# An antibody Fv against an ArsR family transcriptional regulator

## The target surface

The binder covers a mostly helical surface of a bacterial ArsR family transcriptional regulator, where a tryptophan lies among acidic side chains and arginines. All structures and outcomes described here come from computation, and no ranking reflects a measured affinity.

Target sequence: MPSTTSQSERLARAFKALSNPNRLRIYQQIKQARVSEMTDSGCKLVDFINSLKVGAPTVSHHIKELVNAGLIRVEKEGKFVTCHLEEDMQWELRAFLDE

Starting Fv: VH: QVQLVQSGAEVKKPGASVKVSCKAFGYTLTHHPLHWVRQAPGQGLEWVGWILTSTGLTNYAQKFQGRVTMTRDTSISTAYMELSRLRSDDTAVYYCARVRADIASFDIWGQGTMVTVSS VL: DIQMTQSPSSVSASVGDRVTIACRASESISNYLNWYQQRPGKAPQLLIYAASTLHSGVPSRFSGSGSGTDFTLTINSLQPEDFATYYCQQLNPLSSTFGGGTKLEIK

Co-folded model of the target and the binder:
Amino acid sequence: MPSTTSQSERLARAFKALSNPNRLRIYQQIKQARVSEMTDSGCKLVDFINSLKVGAPTVSHHIKELVNAGLIRVEKEGKFVTCHLEEDMQWELRAFLDE
Amino acid sequence: QVQLVQSGAEVKKPGASVKVSCKAFGYTLTHHPLHWVRQAPGQGLEWVGWILTSTGLTNYAQKFQGRVTMTRDTSISTAYMELSRLRSDDTAVYYCARVRADIASFDIWGQGTMVTVSS
Amino acid sequence: DIQMTQSPSSVSASVGDRVTIACRASESISNYLNWYQQRPGKAPQLLIYAASTLHSGVPSRFSGSGSGTDFTLTINSLQPEDFATYYCQQLNPLSSTFGGGTKLEIK
Repeated sequence: MPSTTSQSERLARAFKALSNPNRLRIYQQIKQARVSEMTDSGCKLVDFINSLKVGAPTVSHHIKELVNAGLIRVEKEGKFVTCHLEEDMQWELRAFLDE
Repeated sequence: QVQLVQSGAEVKKPGASVKVSCKAFGYTLTHHPLHWVRQAPGQGLEWVGWILTSTGLTNYAQKFQGRVTMTRDTSISTAYMELSRLRSDDTAVYYCARVRADIASFDIWGQGTMVTVSS
Repeated sequence: DIQMTQSPSSVSASVGDRVTIACRASESISNYLNWYQQRPGKAPQLLIYAASTLHSGVPSRFSGSGSGTDFTLTINSLQPEDFATYYCQQLNPLSSTFGGGTKLEIK
């Protein structure tokens, strides 16, 4: 029910999740990788995120935080996890900042 | 494959309400915001507003504030636009359109629903 | 509100012609400008986004240019299927406005 989570709560969760520099960097990488995936020569988000000098458990934790904040969603494809932006949240953030 | 299918044409009297449906096929409704646009006969396109299909949050063009309500039912992949207190100048084809937030454009449009308001 | 002024309102042209359509925004919209094609009796279809990027499947005879307030759609070597109405659009999350449209008719 959207009435149980106000816009202020959704926005606050999103900004809180992005206030960590590593989560912000991961979010930006997911944005860039989506564009690369459109060319069919893209890199896997997991490989690129791992190159950010953090371990896999730390990346997994950050991904979970971004998911819980409604900023990204994950999709399993066999053994791999693909991350996508939540476009509704992206649109809501843009609307808020453009006010 | 990916498409938006709208409800059929409606004929209404002034003062009535109309509710147009827009069902998503081939993609998950909650993955993209949905916009509504109308076009009066022989006229251009006019933006009505948007709904965030995951949360139900809406934003309406000022012209329609107080008369338009956008909703969705994610269980049947369907969005709705209801326009109340209809006037003859609300006669138009009403379109739903999917936005891709990354390119800020409407990449998929419904086929349109003609709403005729006449006494 | 951002006003979008589109010109001309109509143009008559022949197959093979080059046609240019202008769109002006009342204030800077950077490159957040889309172009749509609408054939009679059909819903609009996306042609160009971000002022100059062709949407998937759009023929290369279409091109877009401009930024800020002044934008142009160009159709090189007009084909029979290009006779339609063209709309520019600014789209930002707070509001969206369309140009008045340009009807491209066969001469």

Residues are numbered sequentially along each chain, not by an antibody convention.

In the starting model, target W91 is surrounded by heavy-chain P33, H35, W50, L52, V99 and A101 and by light-chain L91 and P93. Heavy-chain H31 and H32 hydrogen bond to target R73 and E87, respectively, while heavy-chain T53 and S54 hold target D88. Heavy-chain D102 forms a salt bridge with target R34, a loop residue.

## CDR-H3 and the surroundings of target W91

Heavy-chain I103F+A104D, in CDR-H3, ranks better than the start. I103 has no stable partner, whereas F103 lies against target R34. A104 only grazes target W91 and R94, but D104 forms a salt bridge with R94. Heavy-chain R100 also gains a salt bridge to target E87. An aromatic ring and a carboxylate both suit an arginine, so either mutation may contribute. This design becomes the current lead.

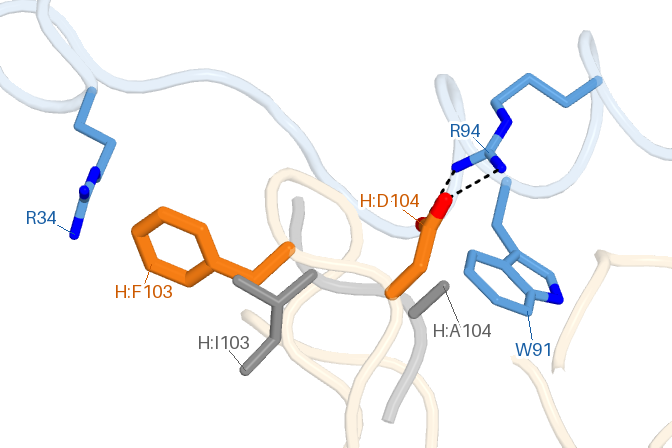
Heavy-chain I103F+A104D with target R34, W91 and R94, with old side chains in gray, new ones in orange and target residues in blue. Dashes in these pictures mark polar contacts in a single prediction; the text counts only contacts that most of the models share.

Heavy-chain L52V + light-chain P93A is predicted to be severely damaging and is dropped. In the current lead, L52 of CDR-H2 rests against target D88, W91 and E92, and P93 of CDR-L3 meets target W91, R94 and A95. The variant cannot be placed reliably, so its contacts are unknown. Smaller side chains may leave the tryptophan poorly enclosed.

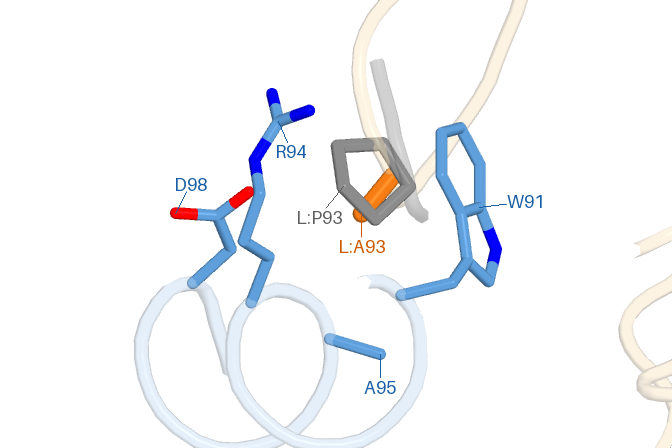
Light-chain P93A with target W91, R94, A95 and D98.

With heavy-chain A101V+D102G, predicted affinity rises. V101 keeps alanine's contacts with target E87 and W91, adds Q90, and exchanges a backbone hydrogen bond to target R94 for one to R34. G102 gives up most contact with target R34 but removes a negative charge near target E87. Fuller packing and reduced repulsion are both plausible causes, and both mutations are carried forward.

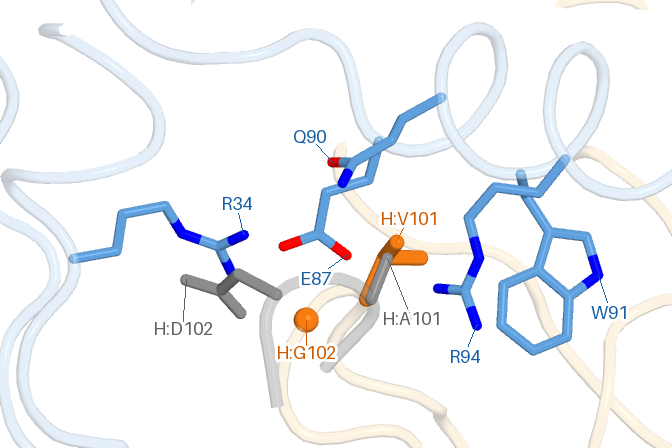
Heavy-chain A101V+D102G with target R34, E87, Q90, W91 and R94.

Light-chain P93Y ranks worse than the current lead, and proline stays. Tyrosine retains the contacts with target W91, R94 and A95 and adds hydrogen bonds to W91 and R94. However, heavy-chain D104 loses its salt bridge to target R94, which may cost more than the new bonds provide.

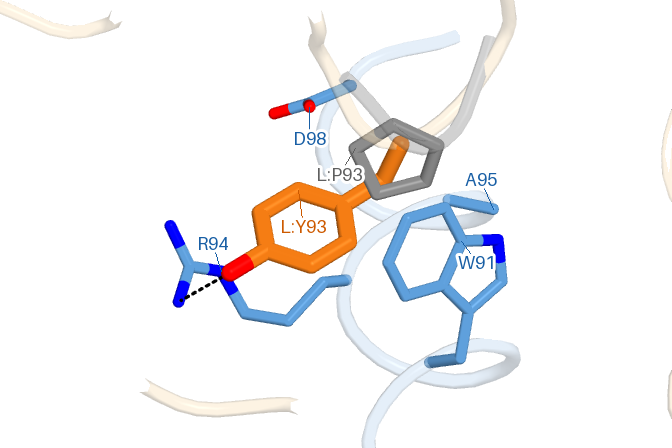
Light-chain P93Y with target W91, R94, A95 and D98.

Heavy-chain S105L is predicted to strengthen binding. This CDR-H3 serine makes no lasting contact, whereas leucine reaches target E37 in the loop, probably covering the nonpolar part of the glutamate. Heavy-chain P33 also regains contact with target E87 and D88, and heavy-chain R100 recovers the salt bridge to target E87 that lapses with A101V+D102G. S105L joins the current lead.

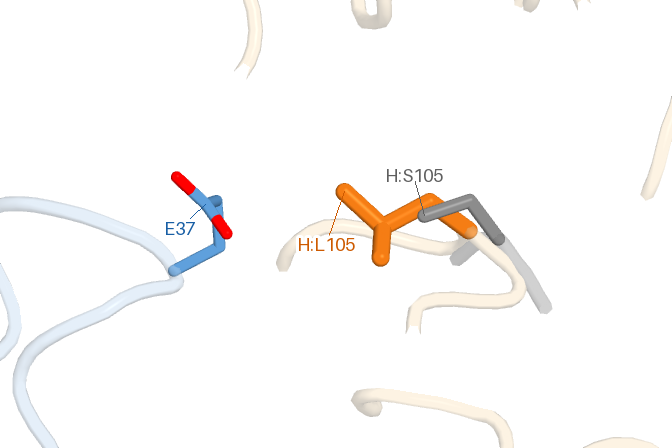
Heavy-chain S105L with target E37.

## Around target E87 and R94

Heavy-chain L52H+R100F ranks far worse and is discarded. Although R100 lies near the like charge of target R34, it pairs with target E87 and hydrogen bonds to the backbone of target E37. A phenylalanine side chain can do neither, and H52 brings a polar ring to the position beside target W91. Without a dependable model of the complex, both explanations remain tentative.

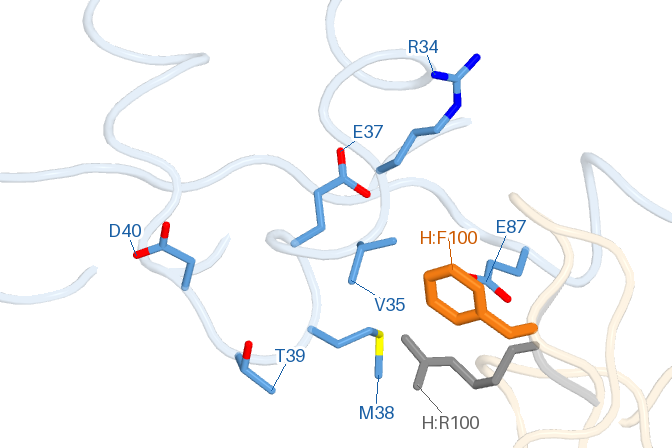
Heavy-chain R100F with target R34, E37, M38 and E87.

Heavy-chain D104L is predicted to bind much more weakly, so aspartate is kept. Leucine still touches target R94 but cannot form the salt bridge. Backbone hydrogen bonds from heavy-chain V101 to target R34 and from light-chain S56 to target E37 also disappear. Nonpolar contact seems a poor substitute for charge pairing here.

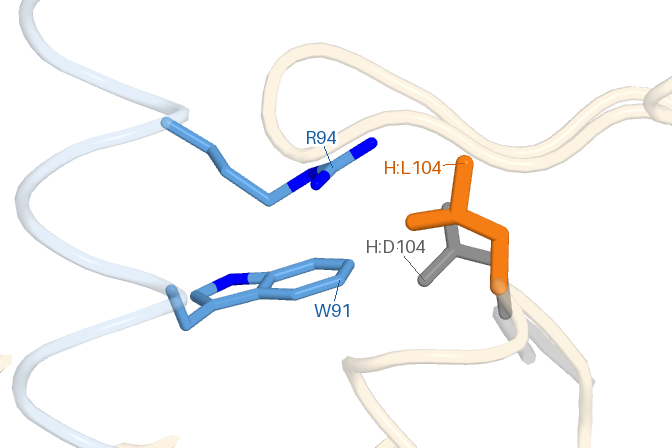
Heavy-chain D104L with target W91 and R94.

For heavy-chain D104K, predicted affinity falls steeply, and the current lead stands. The salt bridge gives way to a positive charge beside target R94. CDR-H3 gains contact with target M38, but heavy-chain V101 and F103 lose interactions with target R34. Together with the leucine result, this suggests that the negative charge is what matters at this position.

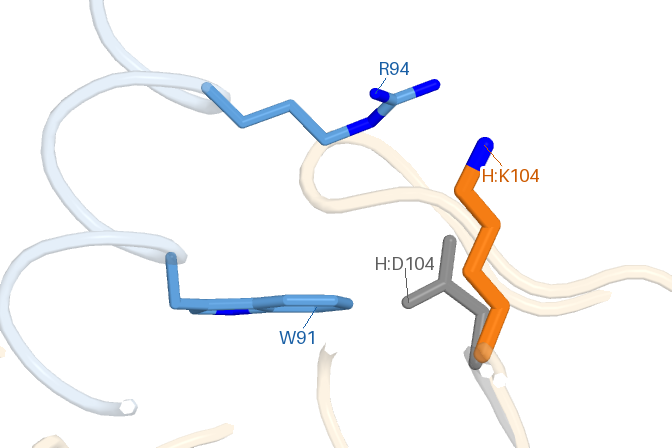
Heavy-chain D104K with target W91 and R94.

Heavy-chain V101G + light-chain P93Y is predicted to weaken binding greatly and is set aside. Glycine loses valine's backbone hydrogen bonds and its packing against target E87, Q90 and W91, while heavy-chain H32 releases target E87. Y93 adds a backbone hydrogen bond with target W91 and reaches target D98, apparently without making up the loss.

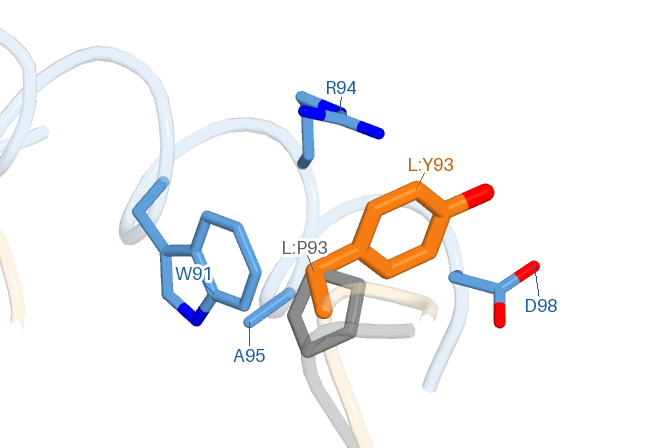
Light-chain P93Y with target W91, R94, A95 and D98.

## The heavy-chain loops along the target helix

Heavy-chain P33Y, in CDR-H1, ranks far worse and is not adopted. Proline fits against target E87, D88 and W91 at the center of the site. The variant yields no trustworthy binding arrangement, but a reasonable inference is that this space cannot accommodate a large aromatic ring, or that the loop depends on proline's rigidity.

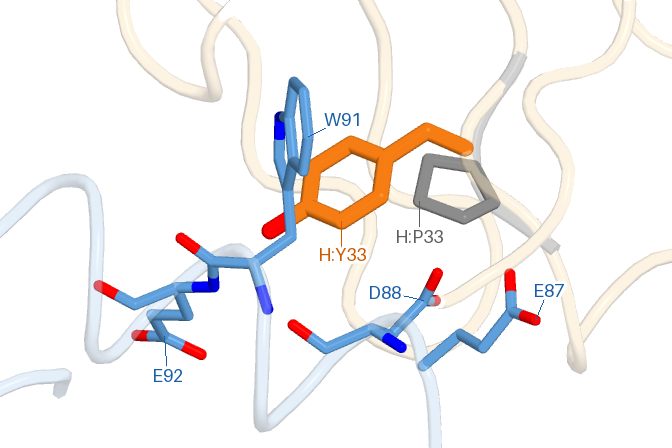
Heavy-chain P33Y, laid onto the earlier design's pose, with target E87, D88, W91 and E92.

Heavy-chain H31Y+V101S is predicted to be tolerated, ranking about level with the current lead, which is retained. Y31 stays against target R73 but lacks histidine's hydrogen bond. S101 preserves the backbone bonds to target R34 and E87, still touches E87 and W91, and adds hydrogen bonds to target Q90 and R94. Polar bonding may replace some of valine's packing, although the two mutations could also offset each other.

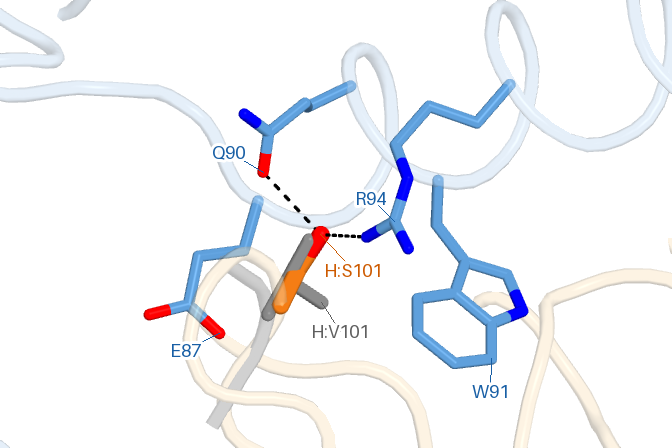
Heavy-chain V101S with target E87, Q90, W91 and R94.

Heavy-chain S54I + light-chain Y49E is predicted to be highly damaging, and neither mutation is kept. I54 maintains the backbone bond to target D88 but lacks the hydroxyl that also bonds to it. In the light-chain framework, Y49 lies against target E37, whereas E49 puts a like charge there, and light-chain S56 loses hold of target E37 and M38. Either the missing bond or the repulsion could be responsible.

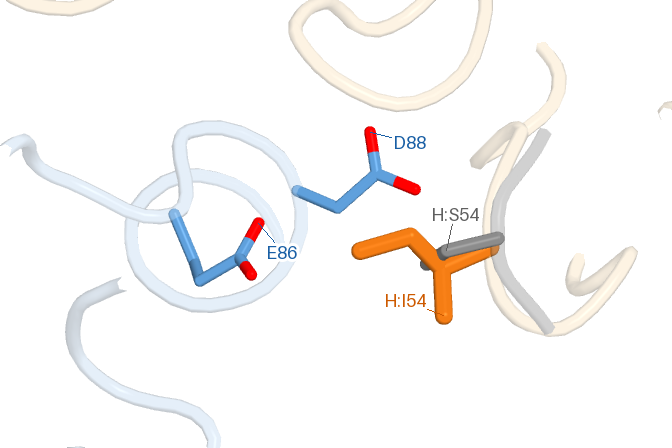
Heavy-chain S54I with target E86 and D88.

Heavy-chain V101G alone is predicted to bind more weakly, so valine remains. Glycine merely brushes target R34 and E87, giving up the backbone bonds and the contacts with target Q90 and W91. Heavy-chain R100 also loses its salt bridge. Since alanine, valine and serine all support backbone bonding at position 101, a side chain may help hold the loop in shape. The loss is smaller than in combination with light-chain P93Y, consistent with each mutation carrying a cost.

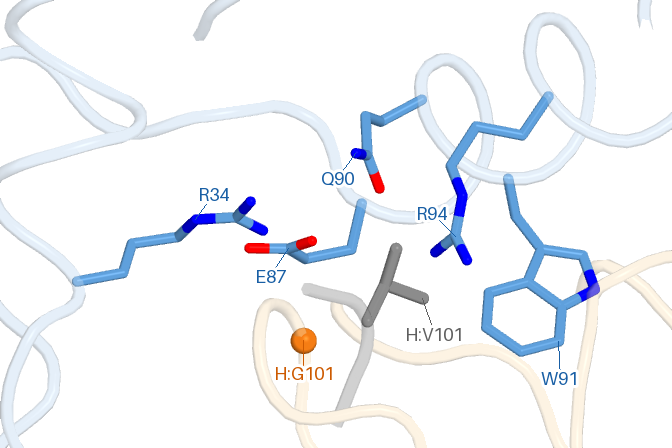
Heavy-chain V101G with target R34, E87, Q90, W91 and R94.

## CDR-H3 and CDR-L3

With heavy-chain L105R + light-chain L94H, predicted affinity falls, and both leucines stay. L105 touches target E37, but R105 finds no stable partner despite its complementary charge. H94 only skims target D98 and E99, where L94 makes close contact, and heavy-chain F103 withdraws from target S36 and E37. These acidic edges may be better served by nonpolar packing, though the two effects are not separated.

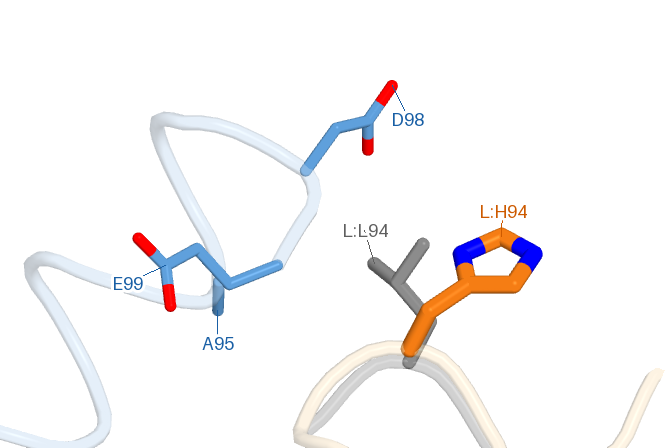
Light-chain L94H with target A95, D98 and E99.

Heavy-chain R100H + light-chain L91V ranks worse and is not carried forward. H100 touches target E37 but lacks arginine's hydrogen bond to that backbone and its salt bridge to target E87. V91, like leucine, contacts target W91. The lost polar bonds are the more visible explanation, but the shorter valine may also contribute.

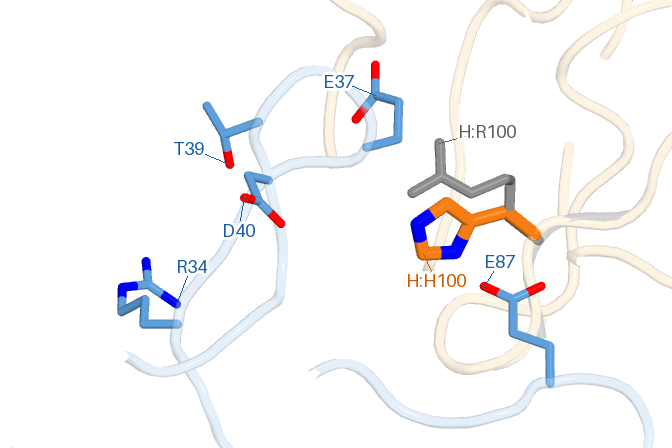
Heavy-chain R100H with target R34, E37, T39, D40 and E87.

## CDR-H2 at target D88 and E92

Heavy-chain L52H+T55E is predicted to weaken binding sharply, leaving the current lead unchanged. H52 hydrogen bonds to the backbone of target D88 and still meets E92, but both it and heavy-chain V99 lose contact with target W91. E55 settles against target R10, which threonine hardly reaches, without forming a salt bridge. Reduced coverage of the tryptophan plausibly outweighs these additions.

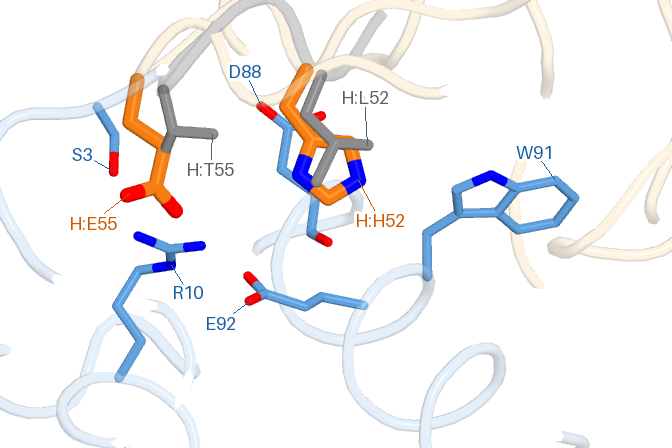
Heavy-chain L52H+T55E with target R10, D88, W91 and E92.

Heavy-chain L52Y+R100L ranks far worse and is dropped. The modeled complex is too uncertain for new contacts to be assigned. Tyrosine may fit poorly where leucine meets target D88, W91 and E92, and L100 cannot reproduce arginine's salt bridge to target E87.

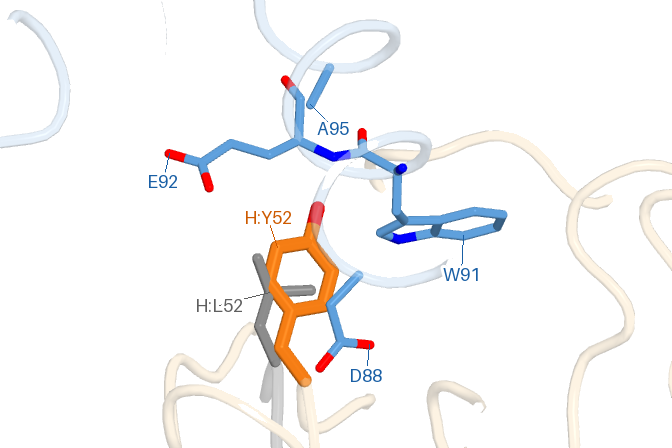
Heavy-chain L52Y with target D88, W91, E92 and A95.

## The whole interface

The best design carries heavy-chain A101V+D102G+I103F+A104D+S105L and an unchanged light chain. It ranks far better than the start, and its interface is predicted with confidence.

Final Fv: VH: QVQLVQSGAEVKKPGASVKVSCKAFGYTLTHHPLHWVRQAPGQGLEWVGWILTSTGLTNYAQKFQGRVTMTRDTSISTAYMELSRLRSDDTAVYYCARVRVGFDLFDIWGQGTMVTVSS VL: DIQMTQSPSSVSASVGDRVTIACRASESISNYLNWYQQRPGKAPQLLIYAASTLHSGVPSRFSGSGSGTDFTLTINSLQPEDFATYYCQQLNPLSSTFGGGTKLEIK

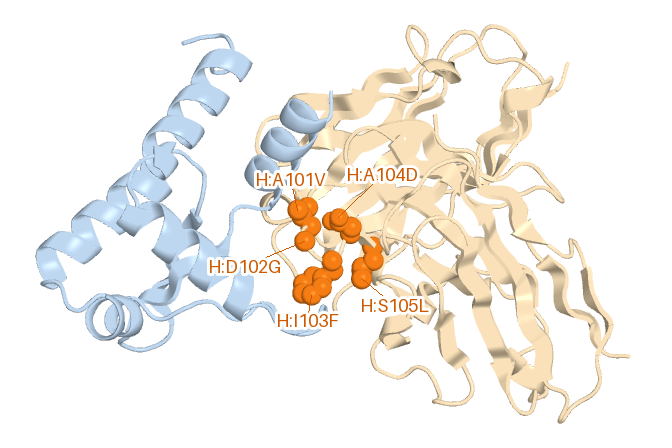
The final complex, with the target in pale blue, the binder in pale orange and side chains that differ from the start as orange spheres.

The predictions favor a close, largely nonpolar enclosure of target W91, formed by heavy-chain P33, W50, L52, V99 and V101 and light-chain L91 and P93. Tyrosine in place of either proline is disfavored, as is glycine at heavy-chain 101, where serine appears tolerable. Every design that replaces heavy-chain L52 ranks far worse, although each includes a second mutation.

Around this core, the predictions favor matched polar partners. The clearest is aspartate at heavy-chain 104 opposite target R94, where leucine and lysine are both strongly disfavored. Evidence from paired mutations also supports heavy-chain R100 for target E87, heavy-chain S54 for target D88, and a small, uncharged residue at heavy-chain 102.

Along the target loop from R34 to E37, the predictions favor aromatic and aliphatic packing from heavy-chain F103 and L105 and light-chain Y49, with only L105 tested alone. They argue against placing an acid beside target E37, and against gaining new contacts at the expense of the tryptophan enclosure or the salt bridge to target R94.